A binder for this site has to satisfy several kinds of chemistry at once. The target, an Rpn family recombination-promoting nuclease/putative transposase from Lachnospiraceae, presents a strand whose backbone can accept and donate hydrogen bonds, helices with oily faces, and charged side chains scattered between them. Covering the oily parts without stranding a polar group is the job of an 86-residue minibinder, built from an extended N-terminal segment and three helices.

Target sequence: MKENHMNKRQKLIPLNKLNLTDRFLFEEVMEDPLAHQEALGIILGRDVPLLTQNEAEKELRISSEARSVRLDISLLEPGIPDYSQLNESYLIMITPFDLFGRGKYRYTFRAVCEEAPGCILEDGATRIFLNTRGTNDDEVSQELAEFLHYVEHTTDEAAEQAGSERIRRIHDRVRKVRNSEEVGVKYMQAWEEKYYEKEEARKEGMQEGREEGRTEEVIQELIKGMGV

Starting binder: SIKIVLPPSVPNKKEAEFYLQLLQVLQRIQRALERLRRDPDGEDELRELLREFFRMVDDADDDSAPLAAAALQELKGLLAFFRRRR

The predicted pose of the binder on its target:
């Protein structure tokens, strides 16, 4: 039995059946600053200021449209470092698999100084890897464990049984996204765009060659800044 | 205040592993920077590691590009830190 071309490609899963493990649903939900704030509150274990359009969000836009965001020499130039702003910087990743294989819900990484215990590299980001399949319920807050289970099972029942008001407010946003005709159109467009991107990549298959020279110039400038 | 380097993300296994490979190279860059202060031969090692890092960033597909951008920001912080220590 032959399948048509659409059946051979990725099938479209209905928007209301997606879990927050799906990138489209996750990004659409977190586009709401209030839902984003609630998620960060759960993950960081404290109230978080409302975050709106800022530098981090501008850099996120890079992922979907500008494949050529590569080496921005201004980001790497020697000069007055921005890390002295004394901000708490975070990178957070949620996966429906245990990236490090230790059964933990949360893995937190920060750079430390080997020679002086307790000396922390303050301009380094805290990296938080969250595993929805963790098993160490007594080592994390109930709210975090409930949230990570909700990410993988994004249902009305899970939201209602959660003890967390933050999870319920995130789920309010999920319901709005699932019921939005505008988001439904956006979802169809995103699925169609992935199809055409795969067709363009298969069709072109070649790399622009002159960027190696630019990369060597950046490397030379970076090493020069270190040698003095 | 709080700065999110990259909004929370839900990468697939391939993308998460790609990011971890970038972090491994970044760790090697950190060690090369520490050695450069003691050993002039560390410059060649650092140069090769930077080439590897930038090649991996350039090879990122659309779905991995935000993680590559985050790794670039982490490299920036690392380089700035070592510049300050003279």
């Amino acid at each position: 039995m032959k399948e048509n071309h659409m059946n051979k490609r990725q099938k479209l899963i209905p928007l209301n059946k997606l879990n927050l493990t799906d990138r489209f649903l996750f990004e659409e939900v977190m586009e709401d600053p209030l839902a984003h704030q609630e998620a960060l509150g759960i993950i960081l274990g404290r109230d978080v200021p409302l975050l709106t359009q800022n530098e981090a969000e501008k850099e996120l836009r890079i992922s979907s449209e500008a494949r050529s965001v590569r080496l921005d020499i201004s980001l790497l130039e020697p000069g007055i470092p921005d890390y002295s702003q004394l901000n708490e910087s975070y990178l957070i990743m949620i996966t429906p698999f245990d990236l490090f294989g230790r059964g933990k819900y949360r893995y937190t990484f920060r750079a430390v100084c080997e020679e002086a215990p307790g000396c922390i590299l303050e301009d380094g980001a805290t990296r938080i890897f969250l595993n929805t399949r963790g098993t160490n319920d007594d080592e994390v807050s109930q709210e975090l464990a409930e949230f990570l289970h909700y990410v993988e099972h994004t249902t009305d029942e899970a939201a209602e049984q959660a003890g967390s008001e933050r999870i319920r407010r995130i789920h309010d946003r999920v319901r709005k996204v699932r019921n939005s005709e505008e988001v439904g159109v956006k979802y169809m467009q995103a699925w169609e765009e992935k199809y055409y991107e795969k067709e363009e990549a298969r069709k072109e298959g070649m790399q622009e060659g002159r960027e190696e020279g630019r990369t060597e110039e950046v490397i030379q400038e970076l090493i020069k800044g270190m040698g003095v | 205040s709080i700065k999110i380097v990259l909004p929370p993300s839900v990468p697939n296994k391939k993308e998460a592993e790609f990011y971890l490979q970038l972090l491994q190279v970044l760790q090697r860059i950190q060690r090369a920077l520490e050695r450069l202060r003691r050993d002039p031969d560390g410059e060649d090692e650092l140069r090769e590691l930077l080439r590897e890092f930038f090649r991996m960033v350039d090879d990122a597909d659309d779905d991995s590009a935000p993680l590559a951008a985050a790794a670039l920001q982490e490299l920036k912080g690392l380089l700035a830190f070592f510049r300050r220590r003279r």

All structures and binding effects here are computed, and it would take experiments to confirm them. Each variant is made from the running best, initially the starting binder, and "position" always refers to the binder.

The first variant replaces I with M at position 2, A with L at 70, E with Q at 74 and F with H at 81. Binder I2 rests on target V48 and Y90, A70 grazes target L91, E74 forms a salt bridge with target R127, and F81 lies against target L121 and D123. For binding to the target, this set is predicted to be very harmful. The new leucine reaches target L91, but the methionine keeps only target Y90, the salt bridge disappears, and the histidine finds no steady partner. Losing both a charge pair and an aromatic contact probably outweighs the gain.

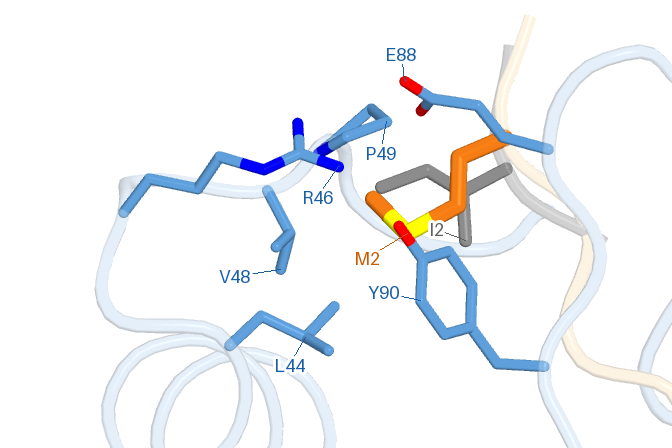
I to M at position 2, with the old side chain gray, the new one orange, and target residues including V48 and Y90 blue. The close-ups each come from a single predicted structure, whose polar contacts are dashed; some don't hold up in repeat predictions, and the text doesn't count them.

Next come L to F at position 23, D to E at 59, A to P at 70 and Q to E at 73. The leucine leans on target R127, while the others only brush target Q207, L91 and L75, respectively. For this variant, predicted affinity declines sharply. The phenylalanine keeps target R127, the proline meets target L91 and binder E73 reaches target L60, but the pose shifts and binder P8 leaves target F26 and L40. Proline inside a helix is a plausible culprit, since it cannot donate a backbone hydrogen bond.

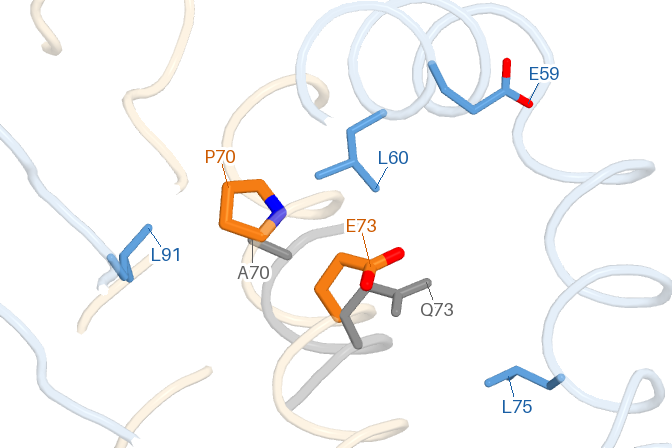
Q to E at position 73 and A to P at 70, with target E59, L60, L75 and L91.

Another variant pairs L to H at position 50 with Q to K at 73. The leucine sits against target I219, and the glutamine skims target L75. Under these replacements, modelled affinity goes down. The histidine actually touches more of the target helix and hydrogen-bonds to its T215, while the lysine stays marginal. However, binder R51 loses its salt bridge to target E216, so the added contacts may come at a neighbor's expense.

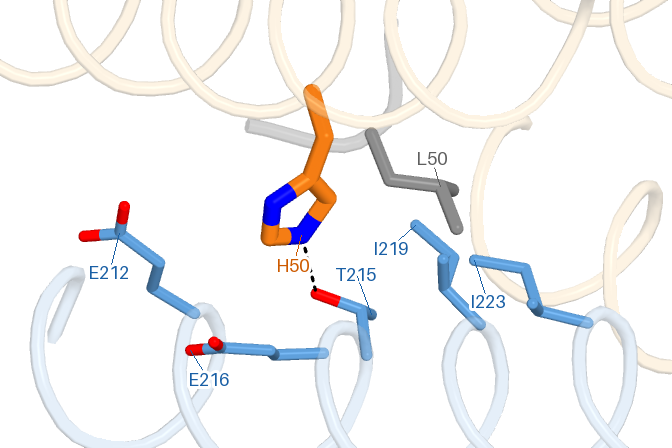
L to H at position 50, with target E212, T215, E216 and I219.

Now take K to R at position 3, S to I at 9, L to V at 67 and L to E at 72. The first two positions pair backbone to backbone with the target, at its E88 and Y90 and its I92 and I94, respectively. Binder L67 covers target M93, and L72 lightly touches target L71 and L76. The result is a binder expected to grip less firmly than the running best. The glutamate gains a salt bridge to target R214, but the pose moves, position 9 loses its strand pairing, and the valine hardly reaches target M93. The arginine also lands near target R70, where like charges may repel.

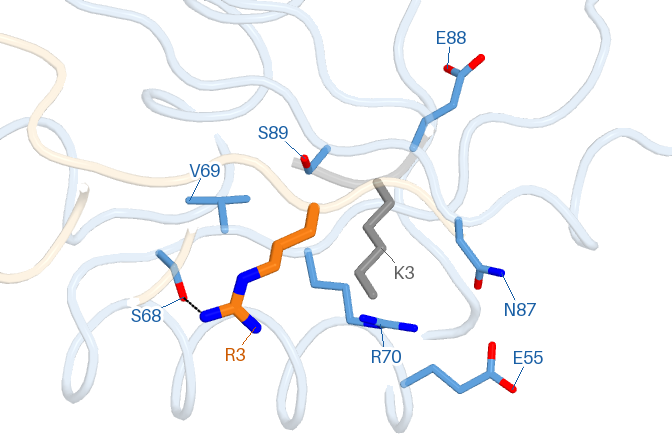
K to R at position 3, with target R70, E88 and S89.

The following variant makes I to T at position 4, S to M at 9, D to G at 58 and G to R at 77. Binder I4 nestles against target L40, L51 and Y90, and S9 pairs with the target strand. Binder D58 and G77 only graze target T215 and D123, respectively. These replacements boost predicted affinity, and all four enter the running best. The arginine lies along target L86 and S89 and hydrogen-bonds to the backbone of target N87 and D123. The methionine keeps the strand pairing and adds target L91, the threonine takes over the backbone bonds of binder K3, and the glycine has no steady contact. An arginine linking two target loops is an attractive explanation, though no replacement is tested alone.

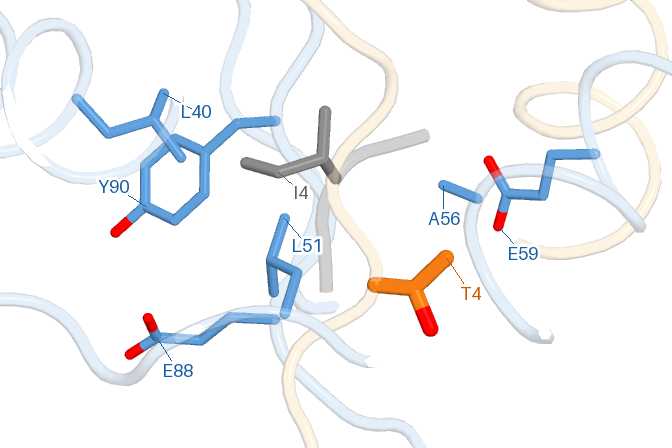
I to T at position 4, with target L40, L51, E88 and Y90.

On this background come K to R at position 13, R to E at 77, L to M at 79 and F to L at 82. Binder K13 rests on target F97, R77 links the two loops, L79 meets target L222 and M226, and F82 brushes target L121. The computed effect on binding is severely harmful. Positions 13 and 79 keep their partners and 82 stays peripheral, but the glutamate loses the loop contacts and the pose shifts. A likely reason is that a carboxylate cannot replace arginine as a hydrogen-bond donor.

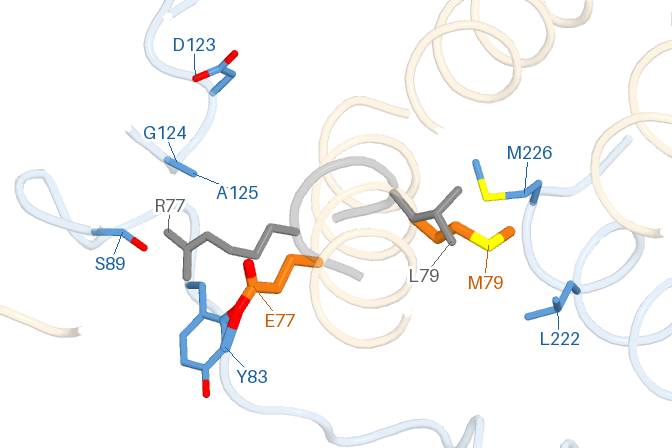
R to E at position 77 and L to M at 79, with target Y83, S89, D123, L222 and M226.

The next pair is I to W at position 2 and A to K at 69. The isoleucine makes a backbone hydrogen bond with target N87, and the alanine has no stable partner. For this variant, predicted affinity holds about steady, and neither replacement is kept. The tryptophan spreads across target L44, R46, P49, L51 and Y90, while the lysine touches target L60 and hydrogen-bonds to target S63. The contacts do not explain why so much added surface brings no clear gain.

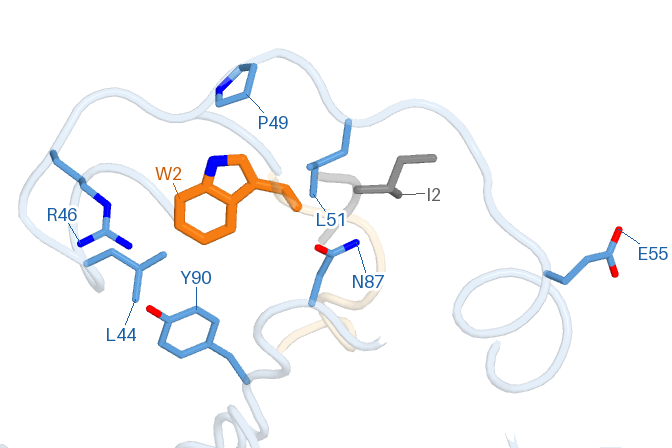
I to W at position 2, with target L44, R46, P49, L51 and Y90.

Then come K to F at position 3, L to V at 23, L to Q at 50 and A to E at 80. In the running best, the lysine forms a salt bridge with target E88 while sitting near target R46, and the others rest on target R127, I219 and P81, respectively. Under these replacements, predicted affinity goes down steeply. No reliable bound arrangement emerges, so the new contacts are unknown. Weakening several hydrophobic contacts while removing a charge pair is a possible cause.

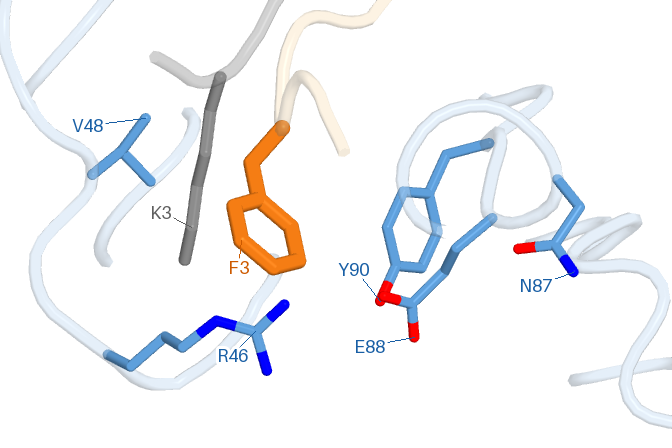
K to F at position 3, with target R46, V48, E88 and Y90.

Consider K to N at position 13, L to I at 20, L to Q at 67 and E to D at 74. Binder K13 touches target F97, L20 fits against target L99, F100 and F129, L67 covers target M93, and E74 pairs with target R127. This yields a binder modelled to grip far less firmly than the running best. Most of those contacts survive, including the salt bridge, but the glutamine nearly lets go of target M93, and binder V5 and P8 lose some packing. A polar group probably suits that methionine poorly, although the size of the drop is hard to explain from contacts alone.

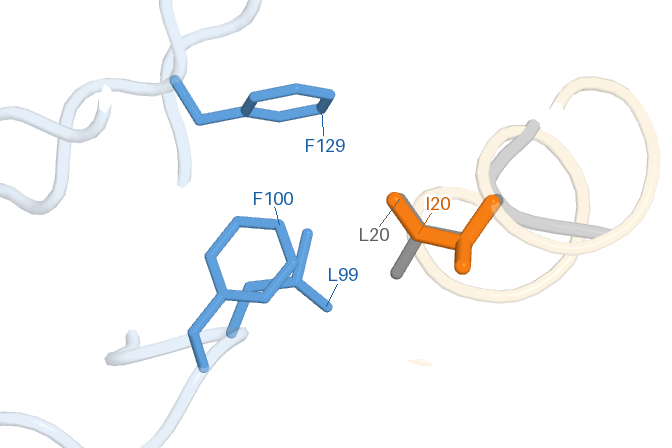
L to I at position 20, with target L99, F100 and F129.

Another set is T to R at position 4, P to I at 11, E to Y at 15 and R to L at 77. The threonine pairs with the backbone of target E88 and Y90, the proline sits on target M93 and T95, the glutamate bridges to target R23, and the arginine bonds to target N87 and D123. Together these replacements compromise predicted affinity. The isoleucine adds a backbone bond to target I94, but the other three positions give up their polar interactions, which probably costs more.

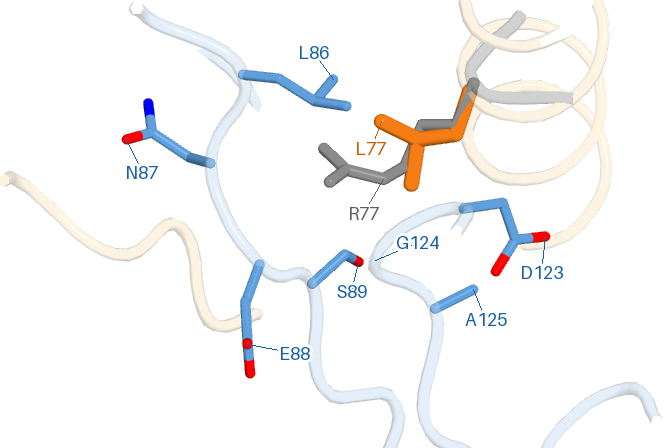
R to L at position 77, with target L86, N87, S89 and D123.

The next variant combines L to Y at position 26 with R to K at 55. The leucine just reaches target R127, and the arginine lies against target R210. For binding, the pair is predicted to be very harmful. The tyrosine settles onto target R127, the lysine loses touch with the target, and binder V5 and P8 shed hydrophobic contacts. The larger ring may disturb the fit, but these local changes do not readily account for so large a loss.

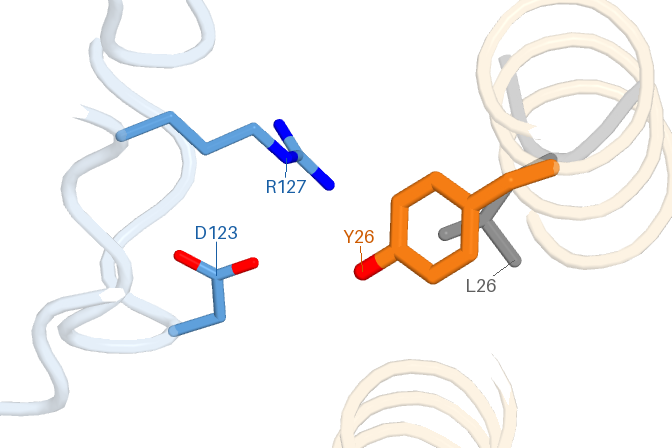
L to Y at position 26, with target D123 and R127.

Now come K to R at position 3, K to F at 13, E to R at 15 and F to M at 81. Binder K3 and E15 form salt bridges with target E88 and R23, respectively. Binder K13 touches target F97, and F81 lies across target Y83, L121, E122 and D123. For this variant, computed affinity declines greatly. The new phenylalanine adds target L99 and position 3 gains backbone bonds, but both salt bridges vanish, the methionine covers less than the ring did, and the pose shifts. Reversing the charge opposite target R23 likely contributes.

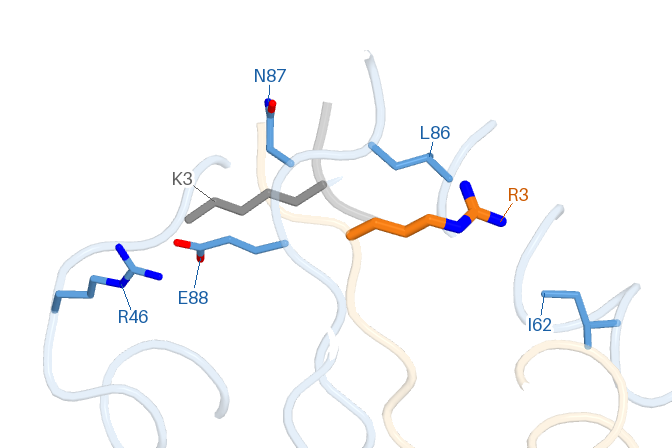
K to R at position 3, with target R46, L86, N87 and E88.

Take next P to F at position 8 and R to L at 47. The proline, in the binder's short strand, rests on target F26 and I92, and the arginine on target I223. Under these replacements, predicted affinity goes up, and both are carried forward. The leucine makes only glancing contacts. The phenylalanine lies against target L91 and pairs with the backbone of target I92 and I94, as position 9 did before. The strand appears to slide by one residue, putting binder P7 against target F26, L40 and I92, and binder M9 against target T21, F26 and I94. Replacing proline frees a backbone NH, which may permit this arrangement, though the two replacements are not tested separately.

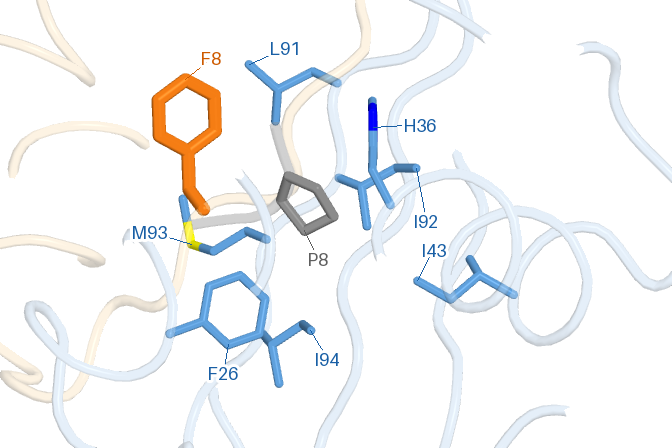
P to F at position 8, with target F26, L91, I92 and I94.

From there, a variant makes V to E at position 5 and F to R at 81. The valine skims target H36, E57 and Y90, while the phenylalanine covers target L121, E122 and D123. The resulting binder is expected to hold the target less firmly than the running best. The glutamate hydrogen-bonds to target N87, but the pose changes and binder S1 and K3 lose their hydrogen bonds there and at target E88. The arginine moves to target Y83, suggesting that the patch it leaves suits a ring better than a positive charge, despite its acidic residues.

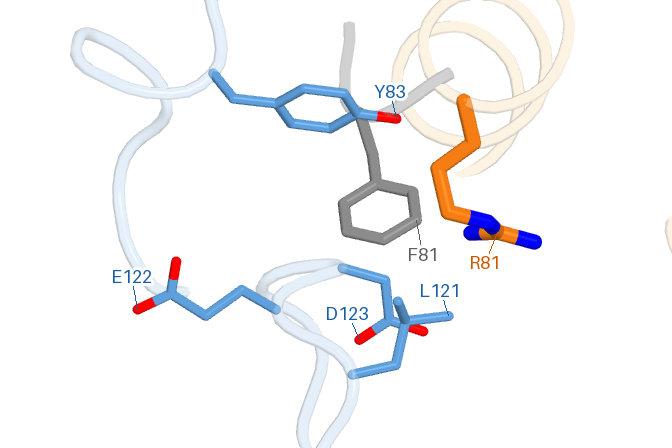
F to R at position 81, with target Y83, L121, E122 and D123.

Another pair is F to Y at position 54 and K to Q at 76. The phenylalanine sits among target T215, V218, I219 and L222, and the lysine hydrogen-bonds to the backbone of target L75. These replacements leave predicted affinity about the same and are not kept. The tyrosine retains the ring's contacts and adds target I73, while the glutamine bonds to the backbone of target E77 and touches target P81. Each seems to do much the same job as its predecessor.

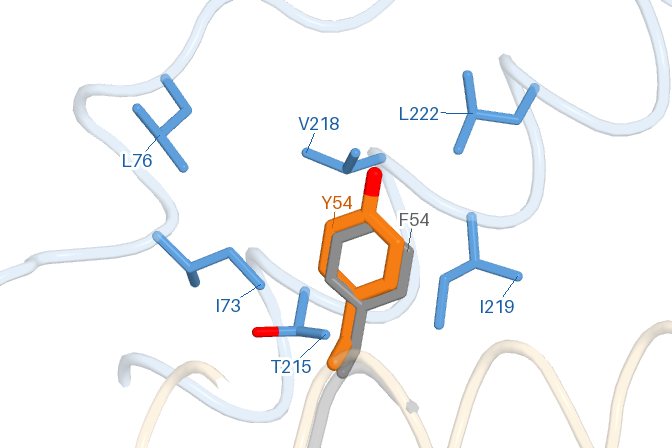
F to Y at position 54, with target I73, T215, V218, I219 and L222.

The best design overall carries I to T at position 4, P to F at 8, S to M at 9, R to L at 47, D to G at 58 and G to R at 77. It is predicted to bind better than the start, with a confidently modelled interface.

Final binder: SIKTVLPFMVPNKKEAEFYLQLLQVLQRIQRALERLRRDPDGEDELLELLREFFRMVGDADDDSAPLAAAALQELKRLLAFFRRRR

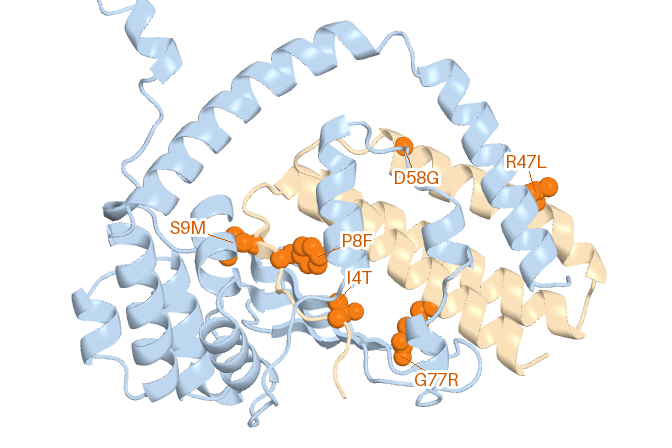
The whole final complex, with the target pale blue, the binder pale orange, and side chains that differ from the start as orange spheres.

The predictions favor a binder that pairs its backbone with target I92 and I94 and surrounds that pairing with hydrophobic side chains, here binder P7, F8, M9 and V10. Along the helices, they favor leucine at positions 20, 50 and 67, facing target F100, I219 and M93, respectively, with phenylalanine at 81 and either phenylalanine or tyrosine at 54. The preferred polar anchors are arginine at position 77, donating hydrogen bonds to the target backbone, and glutamate at 15 and 74, opposite target R23 and R127.

Because replacements always come in groups, these preferences are inferences. With that caution, the predictions argue against removing or reversing those charges, putting polar groups at the hydrophobic anchors, or placing proline within the third helix. They also favor preserving existing interactions over simply touching more of the target.